# Nanobody variants against the quinol monooxygenase YgiN

The target, quinol monooxygenase YgiN from Bacteroidota: MAQQTIVRIVAQATVEPSDWDAFRAMVRETKEIVAREGHERVLTHACYCDPATFQCLIVEAYANEAALLAHLQLIQPLSEKYRVNWQINRLDLLGPYSNETLAALTGNMDEGAWAHYEIQVPTE

The starting nanobody (VHH), numbered sequentially along its chain: EVQLVESGGGLVQPGRSLTLSCAASGFAVSDKLTGWYRQAPGKQRELVAAIVDEGTLYADSVKGRFTISRDNAKNSIYLQMNSLRPEDTALYYCAAAENFFRDHYWGQGTQVTVSS

The two are predicted to dock like this:
């Protein structure tokens, strides 16, 4: 039932090696924020990294678009606090995003750096 | 040097309207994710409205009452706030970012107080 509103993000990023400790601290504080948001709103939030290359995959799922937007506003101050030098290289957006949310998430990204997959493969 | 300067805040009665303005310098507003955030006392800063290219976003609490707009020639963004309620009382910030995830720039904020 709730799966038809679920929106997901898969992001691939590179972290500047000298900022690795700051990035880990930012991820830790993000986990604390996610815990306060609750599992009914933030279904998945995990950051996986290869420490040899500083490449990270960030996997997120939210109950709906509003939960995603609320999360983004809650983490907004962390970019000023930690000032990590990192770059999102690829952003894949899965599920029923509004056009407005797509535009806001992908604005100023190069063509080909993102894609939207709205439809989950039907299995009946 | 990136700068964002808000104006237009004030004390208004419930049900009235205000227009907030944000003048940007050091970048073109058309090139960044721009928007308005607000922070009420004791609360976290929250997104009110955002604009990038042709897309706009609104917080659920302001949909139908607030309108964000952009004037590229004046390098400015605006927030038209109609049907103001006491819960809209907050310090309103203009913001610009490369995307939601990095390089956020903030103005100083303009206070909006909705009270009888």
């Amino acid at each position: 039932m709730a799966q038809q509103t679920i929106v997901r993000i898969v992001a691939q990023a590179t972290v500047e090696p000298s900022d690795w400790d700051a990035f880990r601290a930012m991820v830790r504080e993000t986990k604390e924020i996610v815990a306060r948001e609750g599992h009914e709103r933030v279904l998945t939030h995990a950051c996986y990294c290869d420490p040899a290359t500083f490449q990270c995959l960030i996997v997120e799922a939210y109950a709906n678009e509003a939960a995603l937007l609320a999360h983004l506003q809650l983490i907004q101050p962390l970019s000023e606090k930690y000032r990590v030098n990192w770059q999102i290289n690829r952003l894949d957006l899965l599920g029923p995003y509004s056009n407005e949310t797509l535009a806001a998430l992908t604005g100023n990204m190069d063509e080909g750096a993102w894609a939207h997959y709205e439809i989950q493969v039907p299995t009946e | 040097e990136v700068q964002l300067v808000e104006s237009g805040g004030g004390l208004v009665q419930p049900g009235r309207s205000l227009t907030l303005s944000c003048a940007a310098s050091g970048f073109a507003v058309s090139d960044k994710l721009t928007g308005w955030y607000r922070q009420a006392p004791g609360k976290q800063r929250e997104l009110v409205a955002a604009i990038v290219d042709e897309g706009t976003l609104y917080a659920d609490s302001v949909k139908g009452r607030f309108t964000i707009s952009r004037d590229n020639a004046k390098n400015s963004i605006y927030l038209q706030m109609n049907s103001l309620r006491p819960e809209d009382t907050a310090l309103y910030y203009c913001a610009a970012a490369e995307n939601f995830f990095r390089d956020h720039y903030w103005g100083q904020g303009t206070q909006v107080t909705v009270s009888s």

Nothing was measured in a laboratory: every structure was predicted, and every outcome was judged from the computed interface.

## The CDR3 loop

The first mutant carried R102L in the binder's CDR3, and it underperformed the starting design in silico. The replacement exchanged a charged side chain for a hydrophobic one. Neither sequence could be placed reliably on the target, so no contacts explained the difference. The start remained the working design.

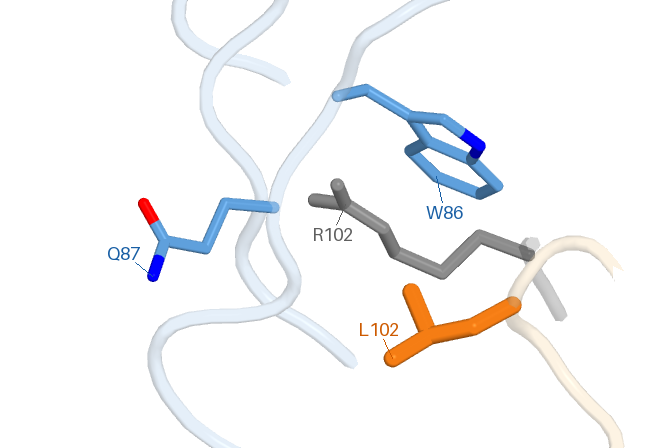
R102L near target W86 and Q87, with the old side chain in gray, the new one in orange and target residues in blue. Each close-up shows one of several predicted models, with close polar atoms joined by dashes; only those that persist from model to model count as bonds in the text.

The CDR3 pair F100L and F101L was predicted to bind far better. A defined binding mode appeared, with binder L100 resting on the target's helical A104 and L105 and forming a backbone-to-backbone hydrogen bond with A104. Binder L101 nestled among target L72, I88, L91 and L105. Leucine plausibly suited this hydrophobic cluster, although neither replacement could be credited alone. Both entered the working design.

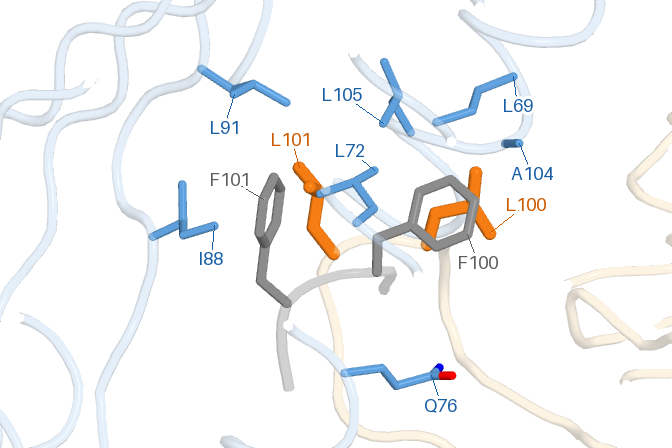
F100L and F101L with target L69, L72, I88, L91, A104 and L105.

D103R, further along CDR3, outperformed the working design by a wide margin in silico and was kept. Aspartate had only grazed target S79, whereas arginine packed against it. The gain came even though arginine lay near the positive target R83 and binder R45 lost its salt bridge to target E80. Longer reach, or removal of an acid near E80, may have outweighed those costs.

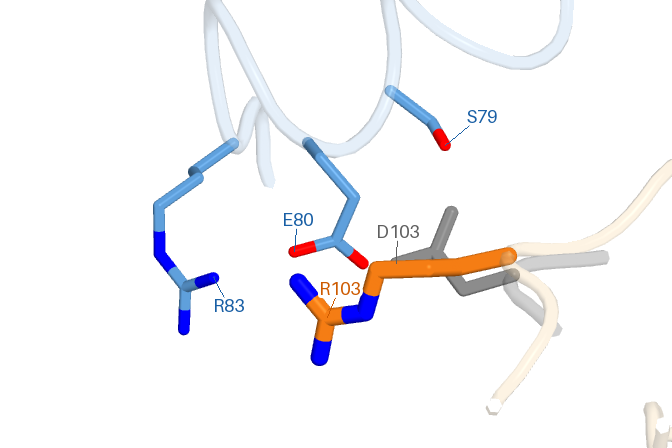
D103R beside target S79, E80 and R83.

At the same position, R103N was expected to hurt severely. Asparagine gave up the packing against target S79 and found no lasting partner. Since it was neutral, simply removing the earlier negative charge seemed insufficient to explain arginine's advantage.

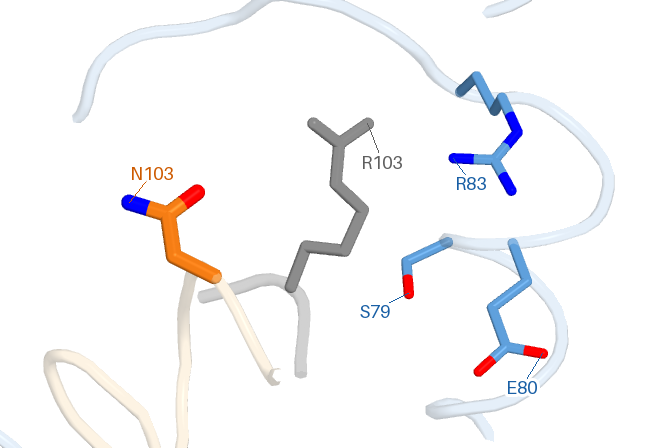
R103N beside target S79, E80 and R83.

Combining R102G with R103K gave a mutant predicted to bind worse. Glycine lost the hydrogen bond from binder R102 to the backbone of target W86, and lysine failed to maintain the contact with target S79. The salt bridge between binder R45 and target E80 returned without making up the difference. Either loss, or the added flexibility of glycine, could have been responsible.

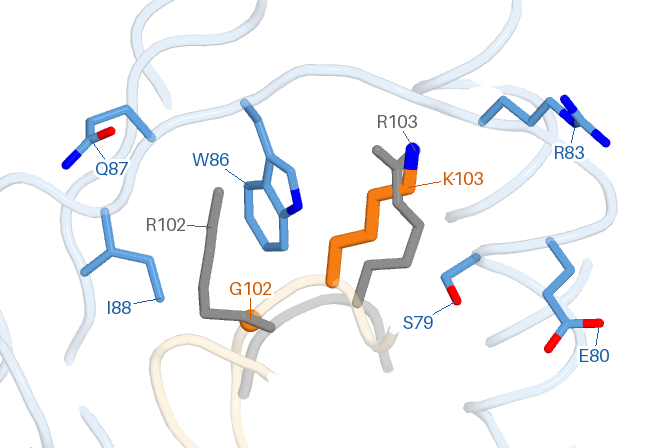
R102G and R103K with target S79, E80, R83, W86, Q87 and I88.

H104F, also in CDR3, left predicted binding about the same and was not adopted. Histidine had both hydrogen-bonded to target Q76 and leaned against it, while phenylalanine kept only the packing. A ring against this helix residue apparently served about as well without the polar bond.

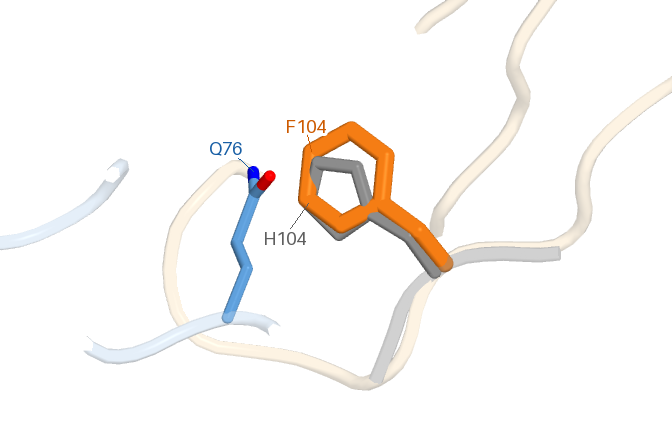
H104F next to target Q76.

## The binder's loops around target A104 and L105

A mutant with T56V in CDR2 and L101W in CDR3 underperformed in silico. Binder position 56 only brushed target E100 with either residue. Tryptophan retained the leucine's hydrophobic partners, reached target I9 and hydrogen-bonded to the backbone of target L105. Extra contacts thus did not guarantee improvement. The indole may have crowded the pocket, though a cost from T56V could not be excluded.

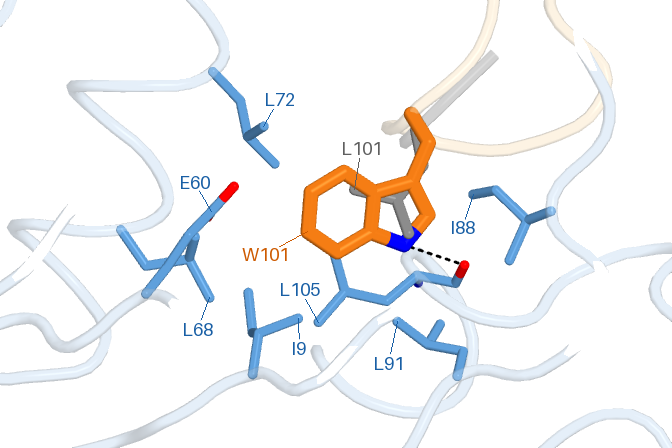
L101W among target I9, L72, I88, L91 and L105.

L33W in CDR1, together with R103S, was predicted to bind far worse. Tryptophan lay against target A104 as leucine had, but serine scarcely reached target S79. New packing of binder V52 on target A104, and of binder L100 on target L72, did not compensate. Shortening residue 103 was a likely cause, given R103N, although the bulk at position 33 may have contributed.

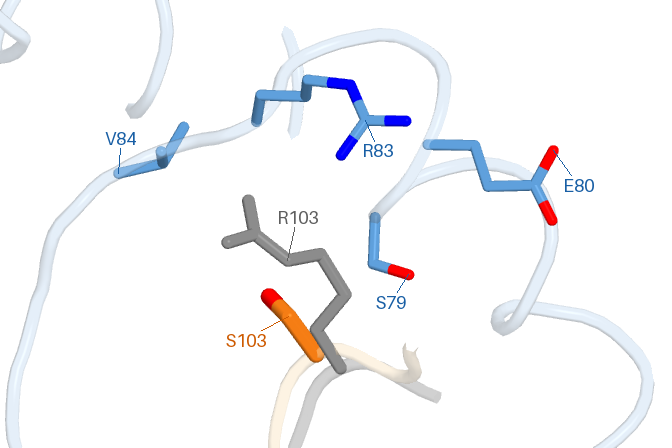
R103S with target S79, E80, R83 and V84.

The next mutant paired D31K in CDR1 with L100F and was expected to hurt binding. Binder residue 31 bonded to target N108 through its backbone, an interaction that survived the charge reversal. Phenylalanine preserved the contacts with target A104 and L105 and added target L69. With no contact lost, the contacts left the decline unexplained.

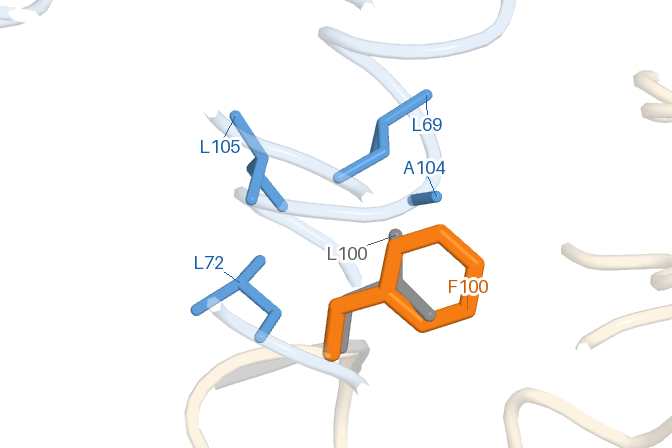
L100F with target L69, L72, A104 and L105.

E98L and L100W, both in CDR3, underperformed badly in silico. Binder E98 had packed against target N108 and hydrogen-bonded to it, and binder L100 had held target A104 and L105. The mutant could no longer be positioned with confidence. An oversized ring at 100 or lost polarity at 98 might have unsettled the loop, but there was no dependable structure to decide between them.

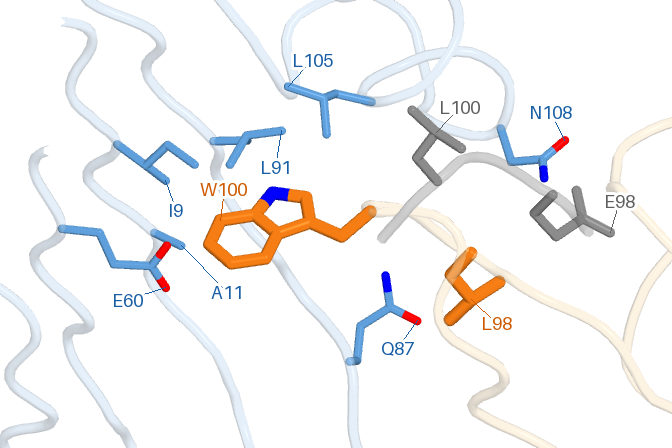
E98L and L100W with target I9, Q87, L91, L105 and N108.

## CDR3 along the target's strand and neighboring helices

R102M with H104F performed on a par with the working design in silico and was not carried forward. Methionine traded the hydrogen bond to the backbone of target W86 for packing on W86 and I88, while phenylalanine again lay on target Q76. Elsewhere, binder E98 and N99 lost hydrogen bonds to target N108 and G107, and binder L47 lost its packing on target Q73. New packing on target L72, R83 and T106 may have helped balance these losses.

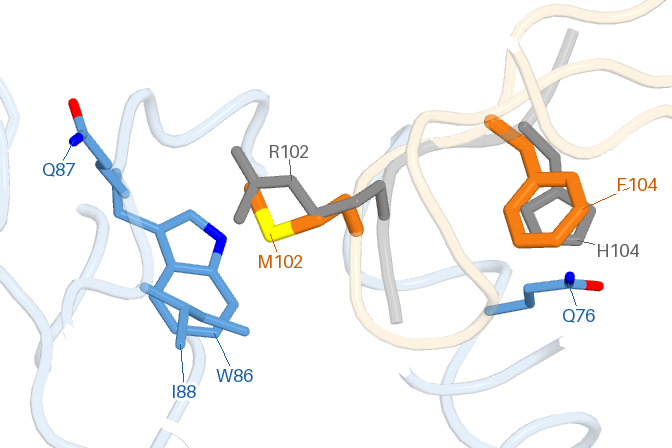
R102M and H104F with target Q76, W86, Q87 and I88.

Predicted binding was far worse for L33V combined with R103D. Valine still met target A104, but aspartate made only glancing contact with target S79 and V84. Binder E98 and N99 lost hydrogen bonds to target N108 and G107, although binder R45 regained target E80. Because those same bonds had gone in the preceding mutant without a net penalty, the return to aspartate was the likelier cause, with L33V's share unknown.

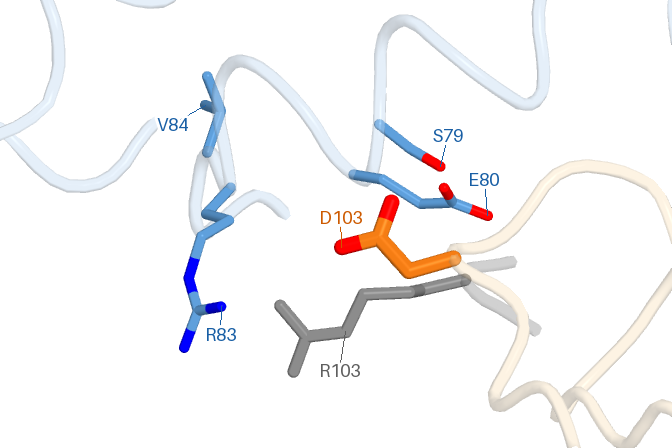
R103D with target S79, E80, R83 and V84.

L100M plus R102E underperformed in silico. Methionine kept its backbone bond and packing with target A104 but exchanged target L105 for L72. Glutamate, whose carboxylate cannot donate a hydrogen bond as arginine does, lost the link to target W86 and merely skimmed target Q76 and I88. Unlike methionine at 102, it offered little packing in return, though either replacement might have caused the drop.

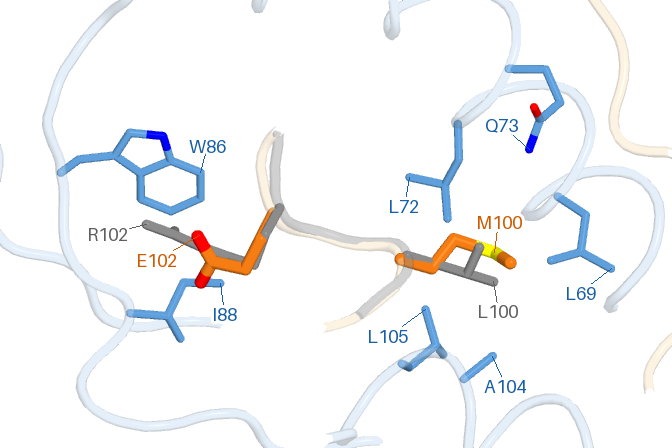
L100M and R102E with target L72, W86, I88, A104 and L105.

## CDR2, CDR3 and the target's E100 helix

The single CDR2 replacement L57V was predicted to bind far worse. Both side chains packed against target E100, so the contacts did not account for so large an effect. Valine is shorter and branches closer to the backbone, which may have altered the fit against the helix or the shape of CDR2.

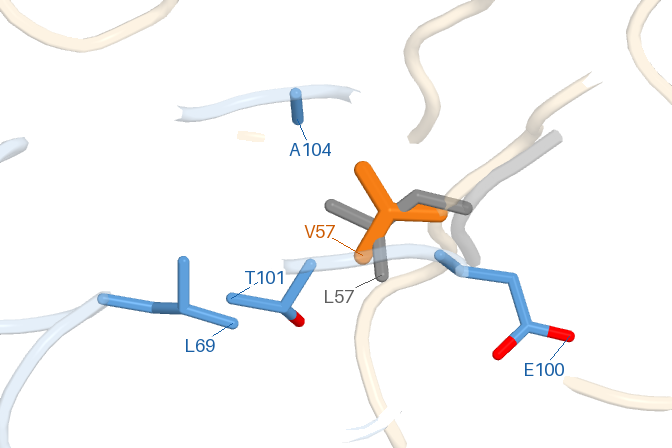
L57V with target L69, E100, T101 and A104.

G55S in CDR2 and R102Y in CDR3 were together expected to help, and both joined the working design. Where glycine had lacked a stable contact, serine lightly touched target N99, E100 and A103. Tyrosine replaced arginine's bond to target W86 with one to the backbone of target I88, and also packed on that residue.

Binder R45 recovered its salt bridge with target E80, while binder N99 and R103 gained hydrogen bonds to the backbones of target L105 and R83, respectively. A ring bearing a hydroxyl plausibly suited a strand offering both nonpolar surface and backbone partners, but its contribution was not separated from serine's.

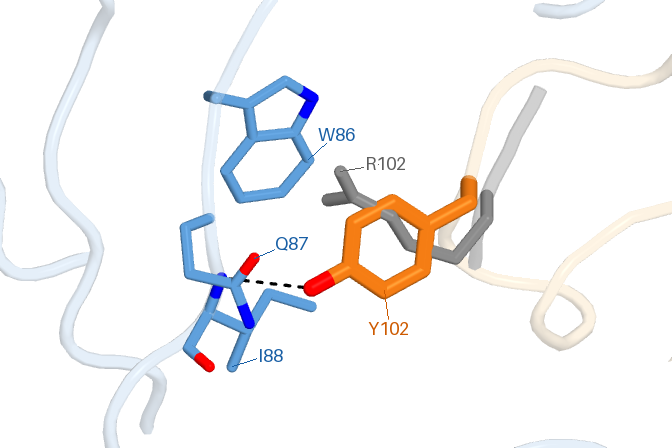
R102Y beside target W86, Q87 and I88.

E98Y made no appreciable difference to predicted binding, so glutamate stayed. The binder's backbone hydrogen bond to target N108 persisted, and tyrosine added packing and a bond to that residue's backbone. This target loop appeared to tolerate quite different polar side chains without rewarding the extra contacts.

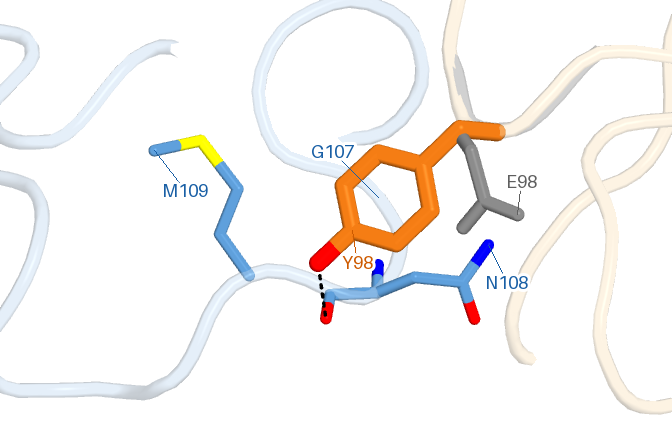
E98Y with target G107, N108 and M109.

The CDR3 replacements N99Q and L100F were expected to hurt greatly. Binder N99 had fitted against target L105 and G107 and bonded to both backbones, beside the hold of binder L100 on target A104. The mutant had no trustworthy placement. Since L100F had retained a binding mode in an earlier background, glutamine's extra methylene may have misplaced the amide, alone or in concert with the larger neighbor.

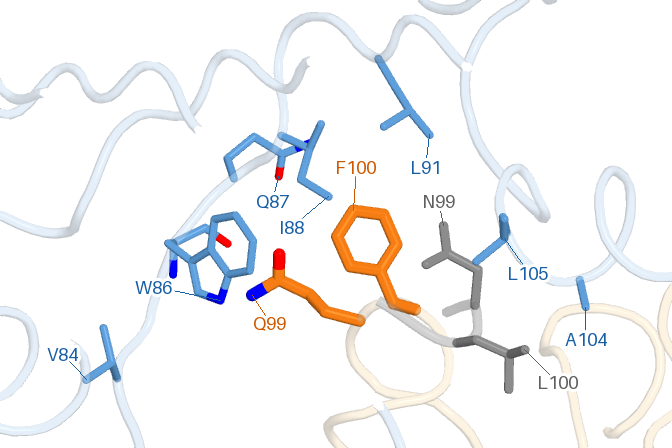
N99Q and L100F, laid onto the earlier design's pose, with target W86, I88, L91, A104 and L105.

S55V with L100I was predicted to bind worse. Valine packed more fully than serine on target E100 and A103, and isoleucine kept leucine's contacts while adding target L72. Farther away, binder R45 lost its salt bridge to target E80, and binder R103 lost its hydrogen bond to the backbone of target V84. One or both β-branched residues may have shifted the binder at the expense of these polar interactions.

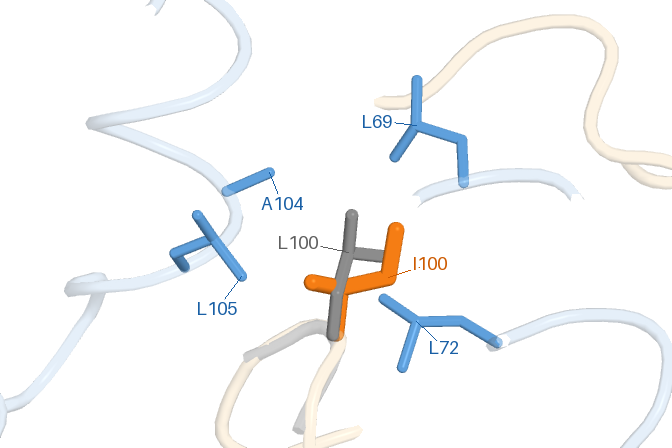
L100I with target L69, L72, A104 and L105.

## The interface as a whole

The best design overall carried G55S, F100L, F101L, R102Y and D103R. It had a confidently modelled interface and was predicted to bind far better than the start.

Its sequence was: EVQLVESGGGLVQPGRSLTLSCAASGFAVSDKLTGWYRQAPGKQRELVAAIVDESTLYADSVKGRFTISRDNAKNSIYLQMNSLRPEDTALYYCAAAENLLYRHYWGQGTQVTVSS

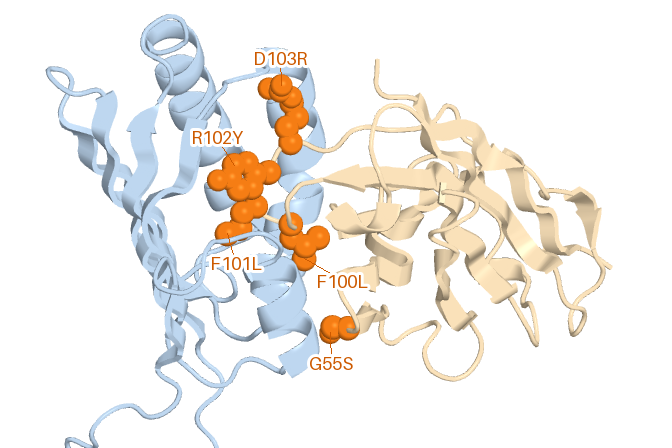
The whole final complex, with the target in pale blue, the binder in pale orange and side chains that differ from the start as orange spheres.

The predictions favored an interface carried by CDR3, with leucines at binder positions 100 and 101 against the hydrophobic patch of target L72, I88, L91, A104 and L105. Arginine at 103, reaching target S79 and R83, had the clearest support from single replacements. Tyrosine at 102, against the target's I88 strand, was favored in combination with serine at 55. Leucine at 57 was strongly preferred to valine against target E100, and asparagine at 99 appeared worth keeping for its bonds to the target backbone. The binder's framework residues Q44, R45, L47 and W106 completed the modelled contact along the target helix from Q73 to E80.

The predictions tolerated tyrosine at binder position 98 and phenylalanine at 104. They argued against short side chains at 103 and, less certainly because the evidence came from paired replacements, against aromatic residues at 100 or 101, methionine or isoleucine at 100, and glycine or glutamate at 102. Overall, they favored moderately sized hydrophobic side chains at the center, flanked by polar groups able to reach the target's backbone.